Biochemist: The target is an iron chaperone from Micrococcaceae, or possibly one domain of it.

Target sequence: MDTLQEYLETIPNDENRAKLEHVIEWVTETFPDLKVEIKWNQPMMTHNGTFIISFSASSKHFSIAPELRVLEEFRDKLTKAEYSHSKALFRILWKQEVNYPLLAEIIERSIEYKKGSTTFWAR

Starting minibinder: DSPEEIFRLALQLFEYIKEDDDLDKQDLKFIVRLFFGAHGVSEEMIDNVLDDVVELLERLMAEYNQ

Structural biologist: All structures and outcomes here are computed predictions, not measurements.

Biochemist: What happens with F30A, I31V and L34A in the binder?

Structural biologist: The variant ranks far worse, and no reliable complex emerges. All three sit on binder helix 2. In the parent sequence, Phe30 lies against the target's strands at Gln42, Ser54, Phe55, Ser56, Ser63 and Ala65, and against its loop residue Leu89. Ile31 meets target Ala88 and Leu89, and Leu34 meets target Trp121. Shrinking them together probably removes too much hydrophobic surface.

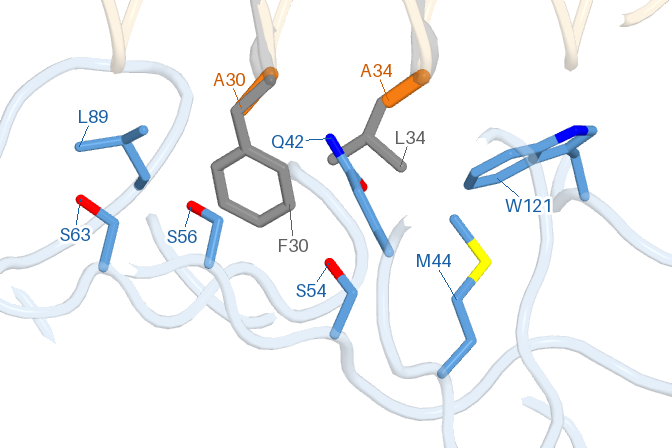
F30A and L34A near target Gln42, Ser54, Leu89 and Trp121, with old side chains gray, new ones orange and target residues blue. These views use one predicted model apiece and draw its polar contacts as dashes; the text counts only contacts that most of the models share.

Biochemist: And L23Q, D27S and F30Y?

Structural biologist: Predicted binding is greatly reduced, again without a dependable placement. The parent's loop residue Leu23 rests on target Leu89, while its Asp27, on helix 2, hydrogen-bonds to target His61 and Ser63 and forms a salt bridge with target Arg91. Serine lacks that charge and tyrosine adds a hydroxyl to the ring, but their effects cannot be separated.

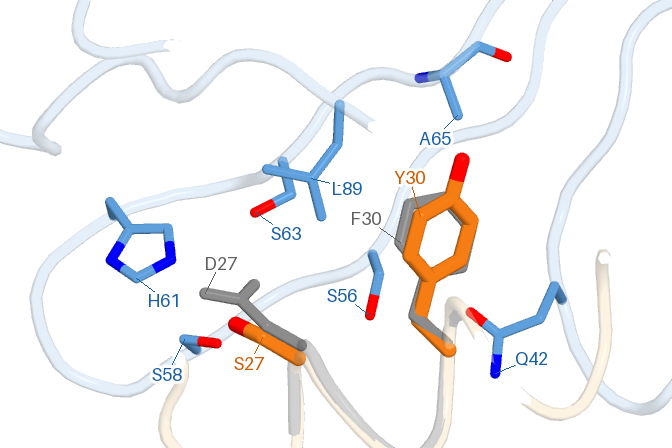
F30Y and D27S laid onto the parent's pose, near target Ser56, His61, Ser63 and Leu89.

Biochemist: What about I31L alone?

Structural biologist: Predicted binding is essentially unchanged, so Ile31 stays. Leucine covers target Ala88 and Leu89 just as isoleucine does, suggesting that this nonpolar patch accepts either shape.

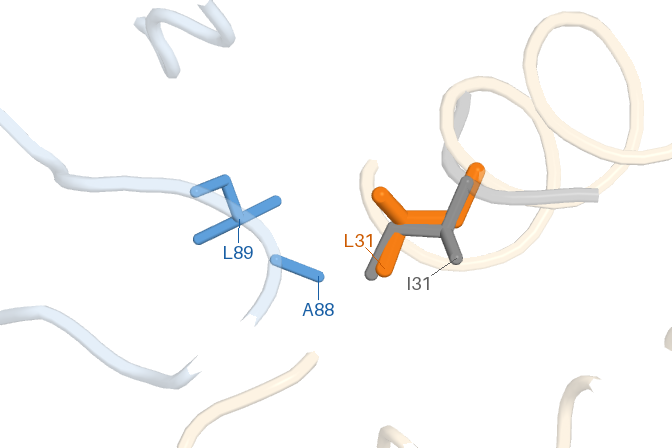
I31L beside target Ala88 and Leu89.

Biochemist: How does A38E fare?

Structural biologist: It ranks about level and is not kept. From helix 2, glutamate lies against target Trp121 as alanine does, while binder Leu34 loses its contact with that ring. The new charge finds no salt-bridge partner.

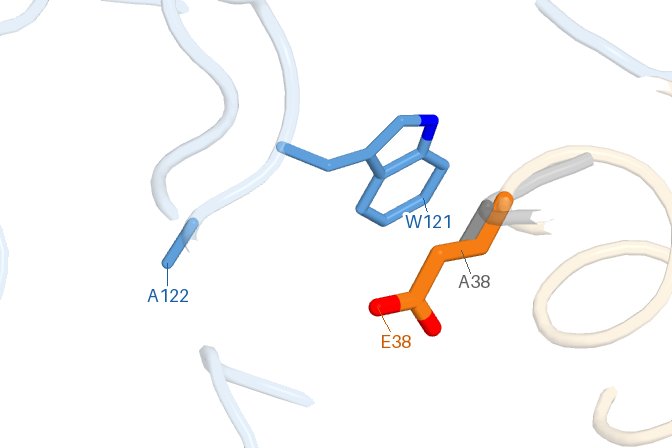
A38E beside target Trp121 and Ala122.

Biochemist: What does D24N do?

Structural biologist: It is expected to hurt badly. Both aspartate and asparagine hydrogen-bond from this binder loop to target Ser58, so the contacts don't explain the drop. The negative charge may matter, but that is an inference.

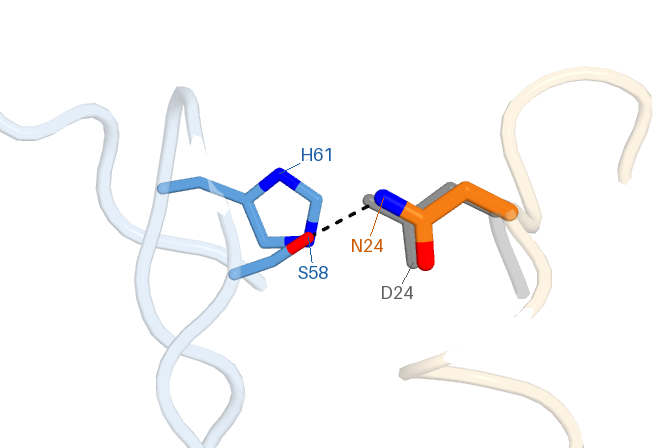
D24N near target Ser58 and His61.

Biochemist: And F30G?

Structural biologist: This variant is far inferior by the score, and the model cannot place it with confidence. Glycine leaves nothing to cover the target's strands and also tends to destabilize helices. Here a change at binder position 30 is damaging by itself.

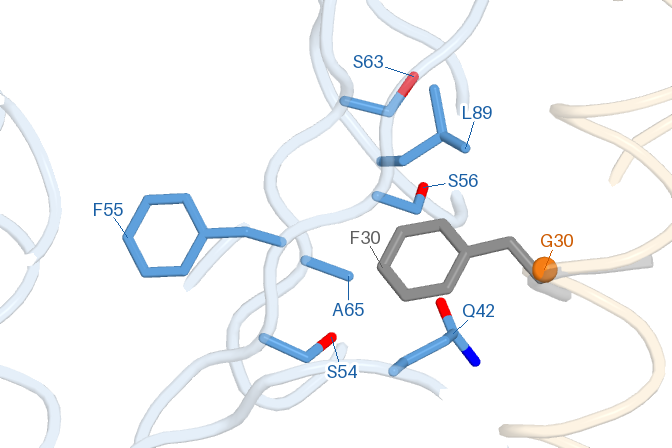
F30G facing target Gln42, Ser54, Ser56, Ala65 and Leu89.

Biochemist: How about Y16F, I17Y and D47T?

Structural biologist: The modelled interface deteriorates. On binder helix 1, Tyr16 lies against target Leu68 and Lys87, whereas phenylalanine only grazes Lys87. Tyr17 leans on target Lys87 and Ala88, where isoleucine only brushes Ala88. On helix 3, threonine loses Asp47's faint contact with target Asn41. The gain at 17 may not offset these losses.

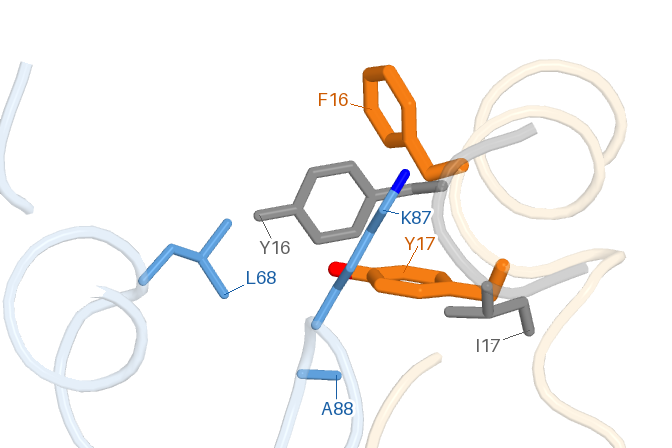
Y16F and I17Y near target Leu68, Lys87 and Ala88.

Biochemist: What comes of I17R, D27L and F30Y?

Structural biologist: They rank much worse, with no trustworthy binding mode. Leucine cannot supply Asp27's hydrogen bonds or salt bridge, and arginine puts a positive charge near target Lys87. Tyr30 again accompanies the loss of Asp27, so its own effect remains unknown.

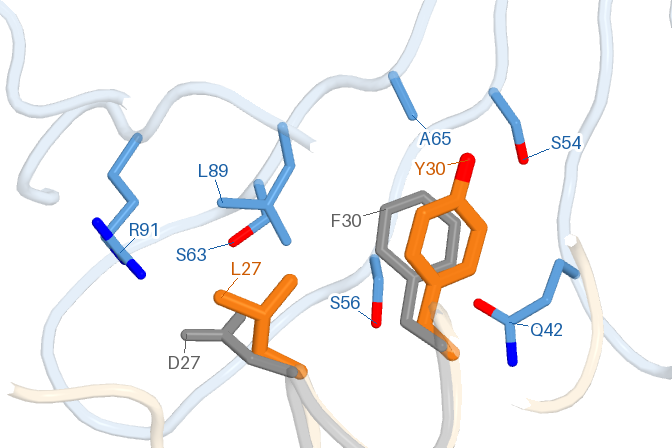
F30Y and D27L laid onto the parent's pose, near target Ser63, Ala65, Leu89 and Arg91.

Biochemist: What is the result for G37A?

Structural biologist: The modelled interface improves, and this becomes the parent sequence. Gly37, on helix 2, only skims target Trp40 and Trp121, while alanine settles against both. Its methyl group probably fills a small gap and may steady the helix. The gain comes despite binder Glu43 losing a hydrogen bond to the backbone of target Trp40.

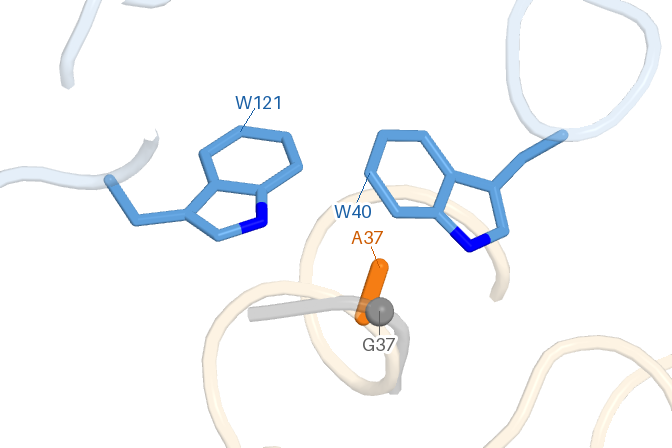
G37A beside target Trp40 and Trp121.

Biochemist: On that background, what does L28K do?

Structural biologist: The ranking hardly moves, and Leu28 stays. Although this position is on helix 2, neither side chain makes lasting contact with the target, which probably explains the tolerance.

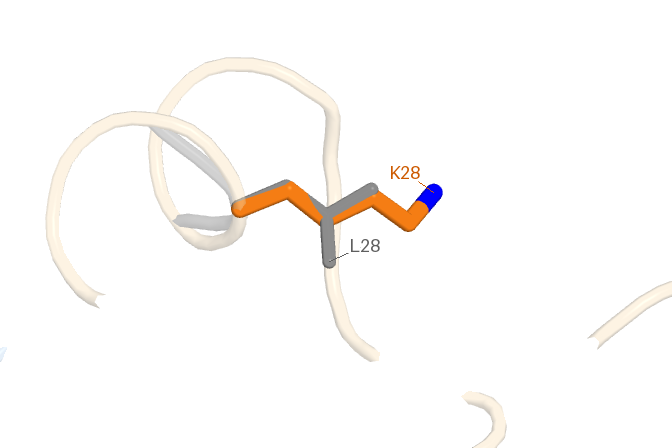
L28K, with no target residue close enough to be drawn.

Biochemist: And F30M?

Structural biologist: It is comparable by the score, so Phe30 remains. Methionine covers the same strand residues, adding target Ile64 and giving up target Leu89. A long, flexible, nonpolar side chain can apparently stand in for the ring.

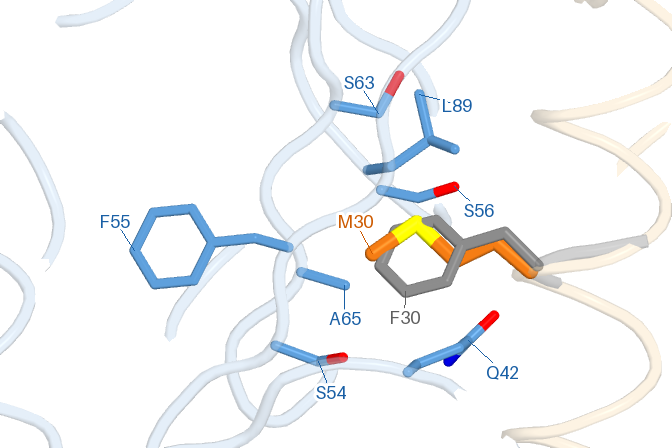
F30M against target Gln42, Ser54, Phe55, Ser56, Ser63, Ala65 and Leu89.

Biochemist: What about D20E, R33I and L34I?

Structural biologist: Together they are expected to hurt greatly. In the binder loop, Glu20 trades aspartate's bonds to target Ser86 and Arg91 for a hydrogen bond to the backbone of target Lys87. On helix 2, Ile33 still touches target Trp40 but loses arginine's hydrogen bond to that backbone and its contacts with target Asn41 and Gln42. Binder Leu23 also leaves target Leu89. Ile34 sits more firmly on target Trp121, and binder Gln26 and Ile46 gain contacts, but these apparently fail to compensate.

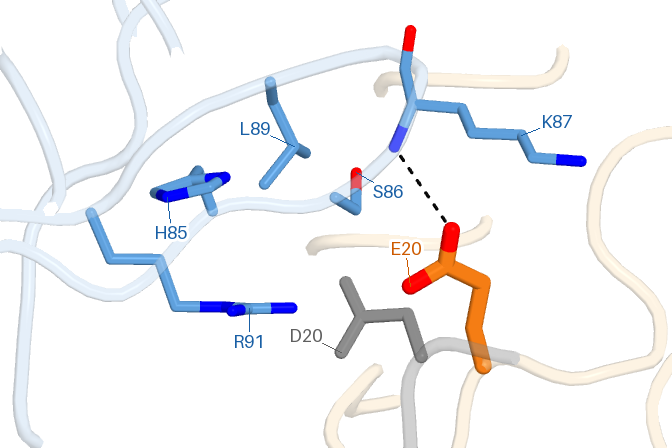
D20E near target Ser86, Lys87, Leu89 and Arg91.

Biochemist: How do D20G, F30W and L34I turn out?

Structural biologist: The variant falls far below the parent sequence, with no convincing docked arrangement. Glycine removes Asp20's polar links, tryptophan may be too bulky for the space Phe30 occupies, and isoleucine suits helices less well than leucine. Any could contribute.

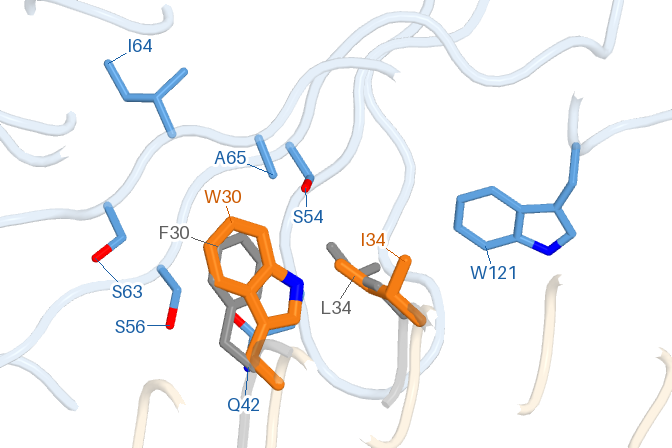
F30W and L34I near target Gln42, Ser54, Ala65 and Trp121.

Biochemist: And Y16W, L23D and A38K?

Structural biologist: Predicted binding is improved, and all three enter the parent sequence. Trp16 keeps tyrosine's contacts with target Leu68 and Lys87, adds target Ala88, and makes a backbone hydrogen bond to Lys87. Lys38 still lies against target Trp121 and forms a salt bridge with target Glu67. Asp23 gives up leucine's contact with target Leu89, while binder Asp20 swaps its bonds to target Ser86 and Arg91 for a backbone hydrogen bond and salt bridge with Lys87. The larger ring and new charge pairs are plausible causes, but no replacement is isolated.

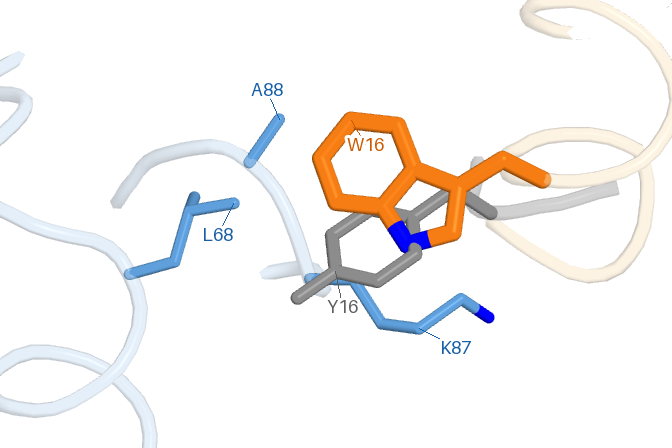
Y16W beside target Leu68, Lys87 and Ala88.

Biochemist: From there, what do D20S, D27T and F30L do?

Structural biologist: The modelled interface deteriorates sharply, and the binder sits differently. Ser20 loses hold of target Ser86 and Lys87. Thr27 merely brushes target Leu89, without aspartate's polar bonds, and Leu30 leaves the strands for target Trp121. Binder Arg33 and Leu34 find new partners, but Asp24 and Gln26 detach from target Ser58. Changing several anchors at once probably lets the binder slide.

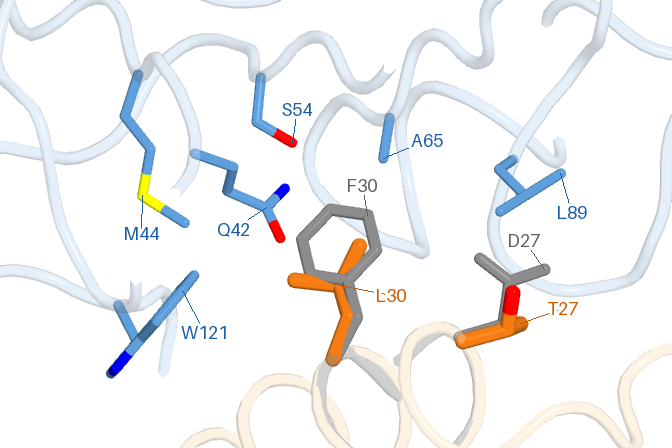
F30L and D27T, with the old binder laid onto the new pose, near target Gln42, Met44, Leu89 and Trp121.

Biochemist: What about E43Q?

Structural biologist: It is expected neither to help nor to hurt, so Glu43 stays. In the current parent, this helix 3 residue again hydrogen-bonds to the backbone of target Trp40 and rests against that residue. Glutamine does both, so the charge seems dispensable. Binder Asp47 gains a hydrogen bond to target Asn41, while binder Arg33 loses its packing against Trp40.

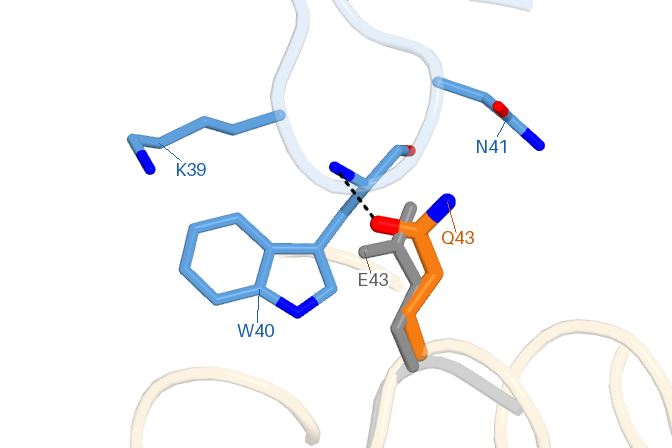
E43Q near target Lys39, Trp40 and Asn41.

Biochemist: And Q26Y, R33E and E43D?

Structural biologist: That combination ranks far worse. Tyr26, on helix 2, meets target Ser58 as glutamine does. Glu33 reverses a charge, loses target Asn41, and hydrogen-bonds to target Gln42 instead of the Trp40 backbone. The shorter Asp43 still bonds to target Trp40, though no longer to its backbone. Elsewhere, binder Asp20 loses its salt bridge to target Lys87, and binder Asp22 its hydrogen bond to target Ser86. The lost backbone bonds may matter, but the blame cannot be assigned.

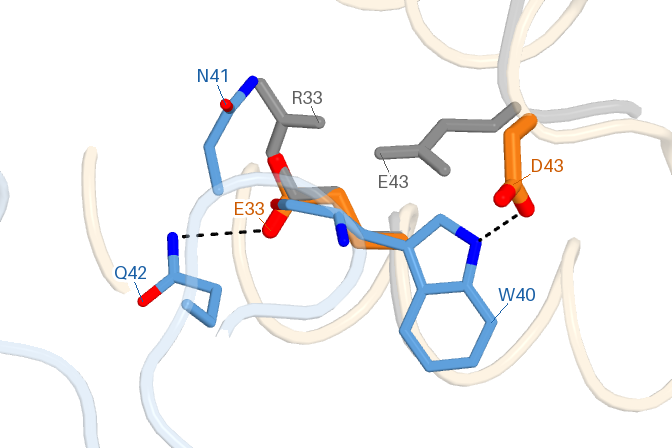
R33E and E43D near target Trp40, Asn41 and Gln42.

Biochemist: How does F30M fare in this parent sequence?

Structural biologist: Predicted binding is again about the same, and Phe30 is retained. Methionine keeps the strand contacts but not target Leu89. Binder Leu34 gains contact with target Trp121, while binder Arg33 loses target Asn41.

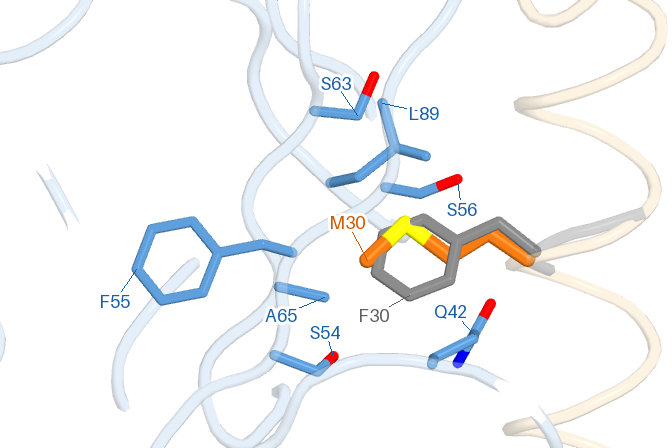
F30M against target Gln42, Ser54, Phe55, Ser56, Ser63, Ala65 and Leu89.

Biochemist: Which design is best overall?

Structural biologist: The one carrying Y16W, L23D, G37A and A38K. It ranks far better than the start, and its interface is predicted with confidence.

Final sequence: DSPEEIFRLALQLFEWIKEDDDDDKQDLKFIVRLFFAKHGVSEEMIDNVLDDVVELLERLMAEYNQ

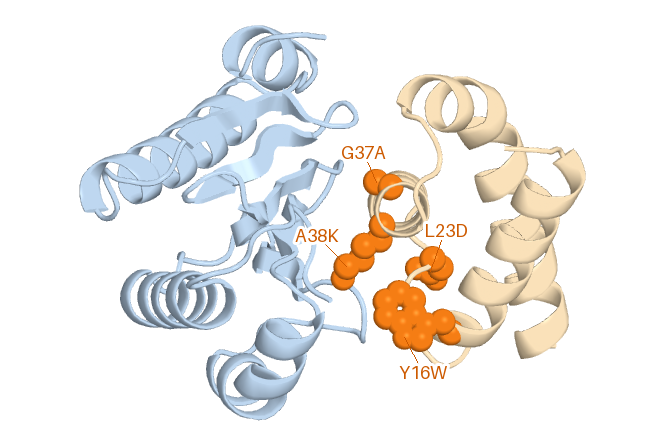
The whole final complex, with the target pale blue, the binder pale orange and side chains that differ from the start as orange spheres.

Biochemist: So what does this target want from a binder?

Structural biologist: The predictions favor a hydrophobic center on helix 2: phenylalanine or methionine at 30 over the target's strands, isoleucine or leucine at 31 against target Ala88 and Leu89, and alanine rather than glycine at 37 against target Trp40 and Trp121.

Alongside it, they favor binder aspartates: Asp24 at target Ser58, and Asp27 at target His61, Ser63 and Arg91. In the best design, Asp20 also pairs with target Lys87, and Asp22 with target Ser86 and Arg91. Binder Arg33 and glutamate or glutamine at 43 reach the backbone of target Trp40. Binder Trp16 near target Leu68 and Lys87, and Lys38 opposite target Glu67, are favored as a group with Asp23.

The clearest things to avoid are glycine at 30 and asparagine at 24. Variants that replace Asp20, Asp27 or Arg33, or put alanine, leucine, tyrosine or tryptophan at 30, also rank far worse, though each of those replacements comes with others.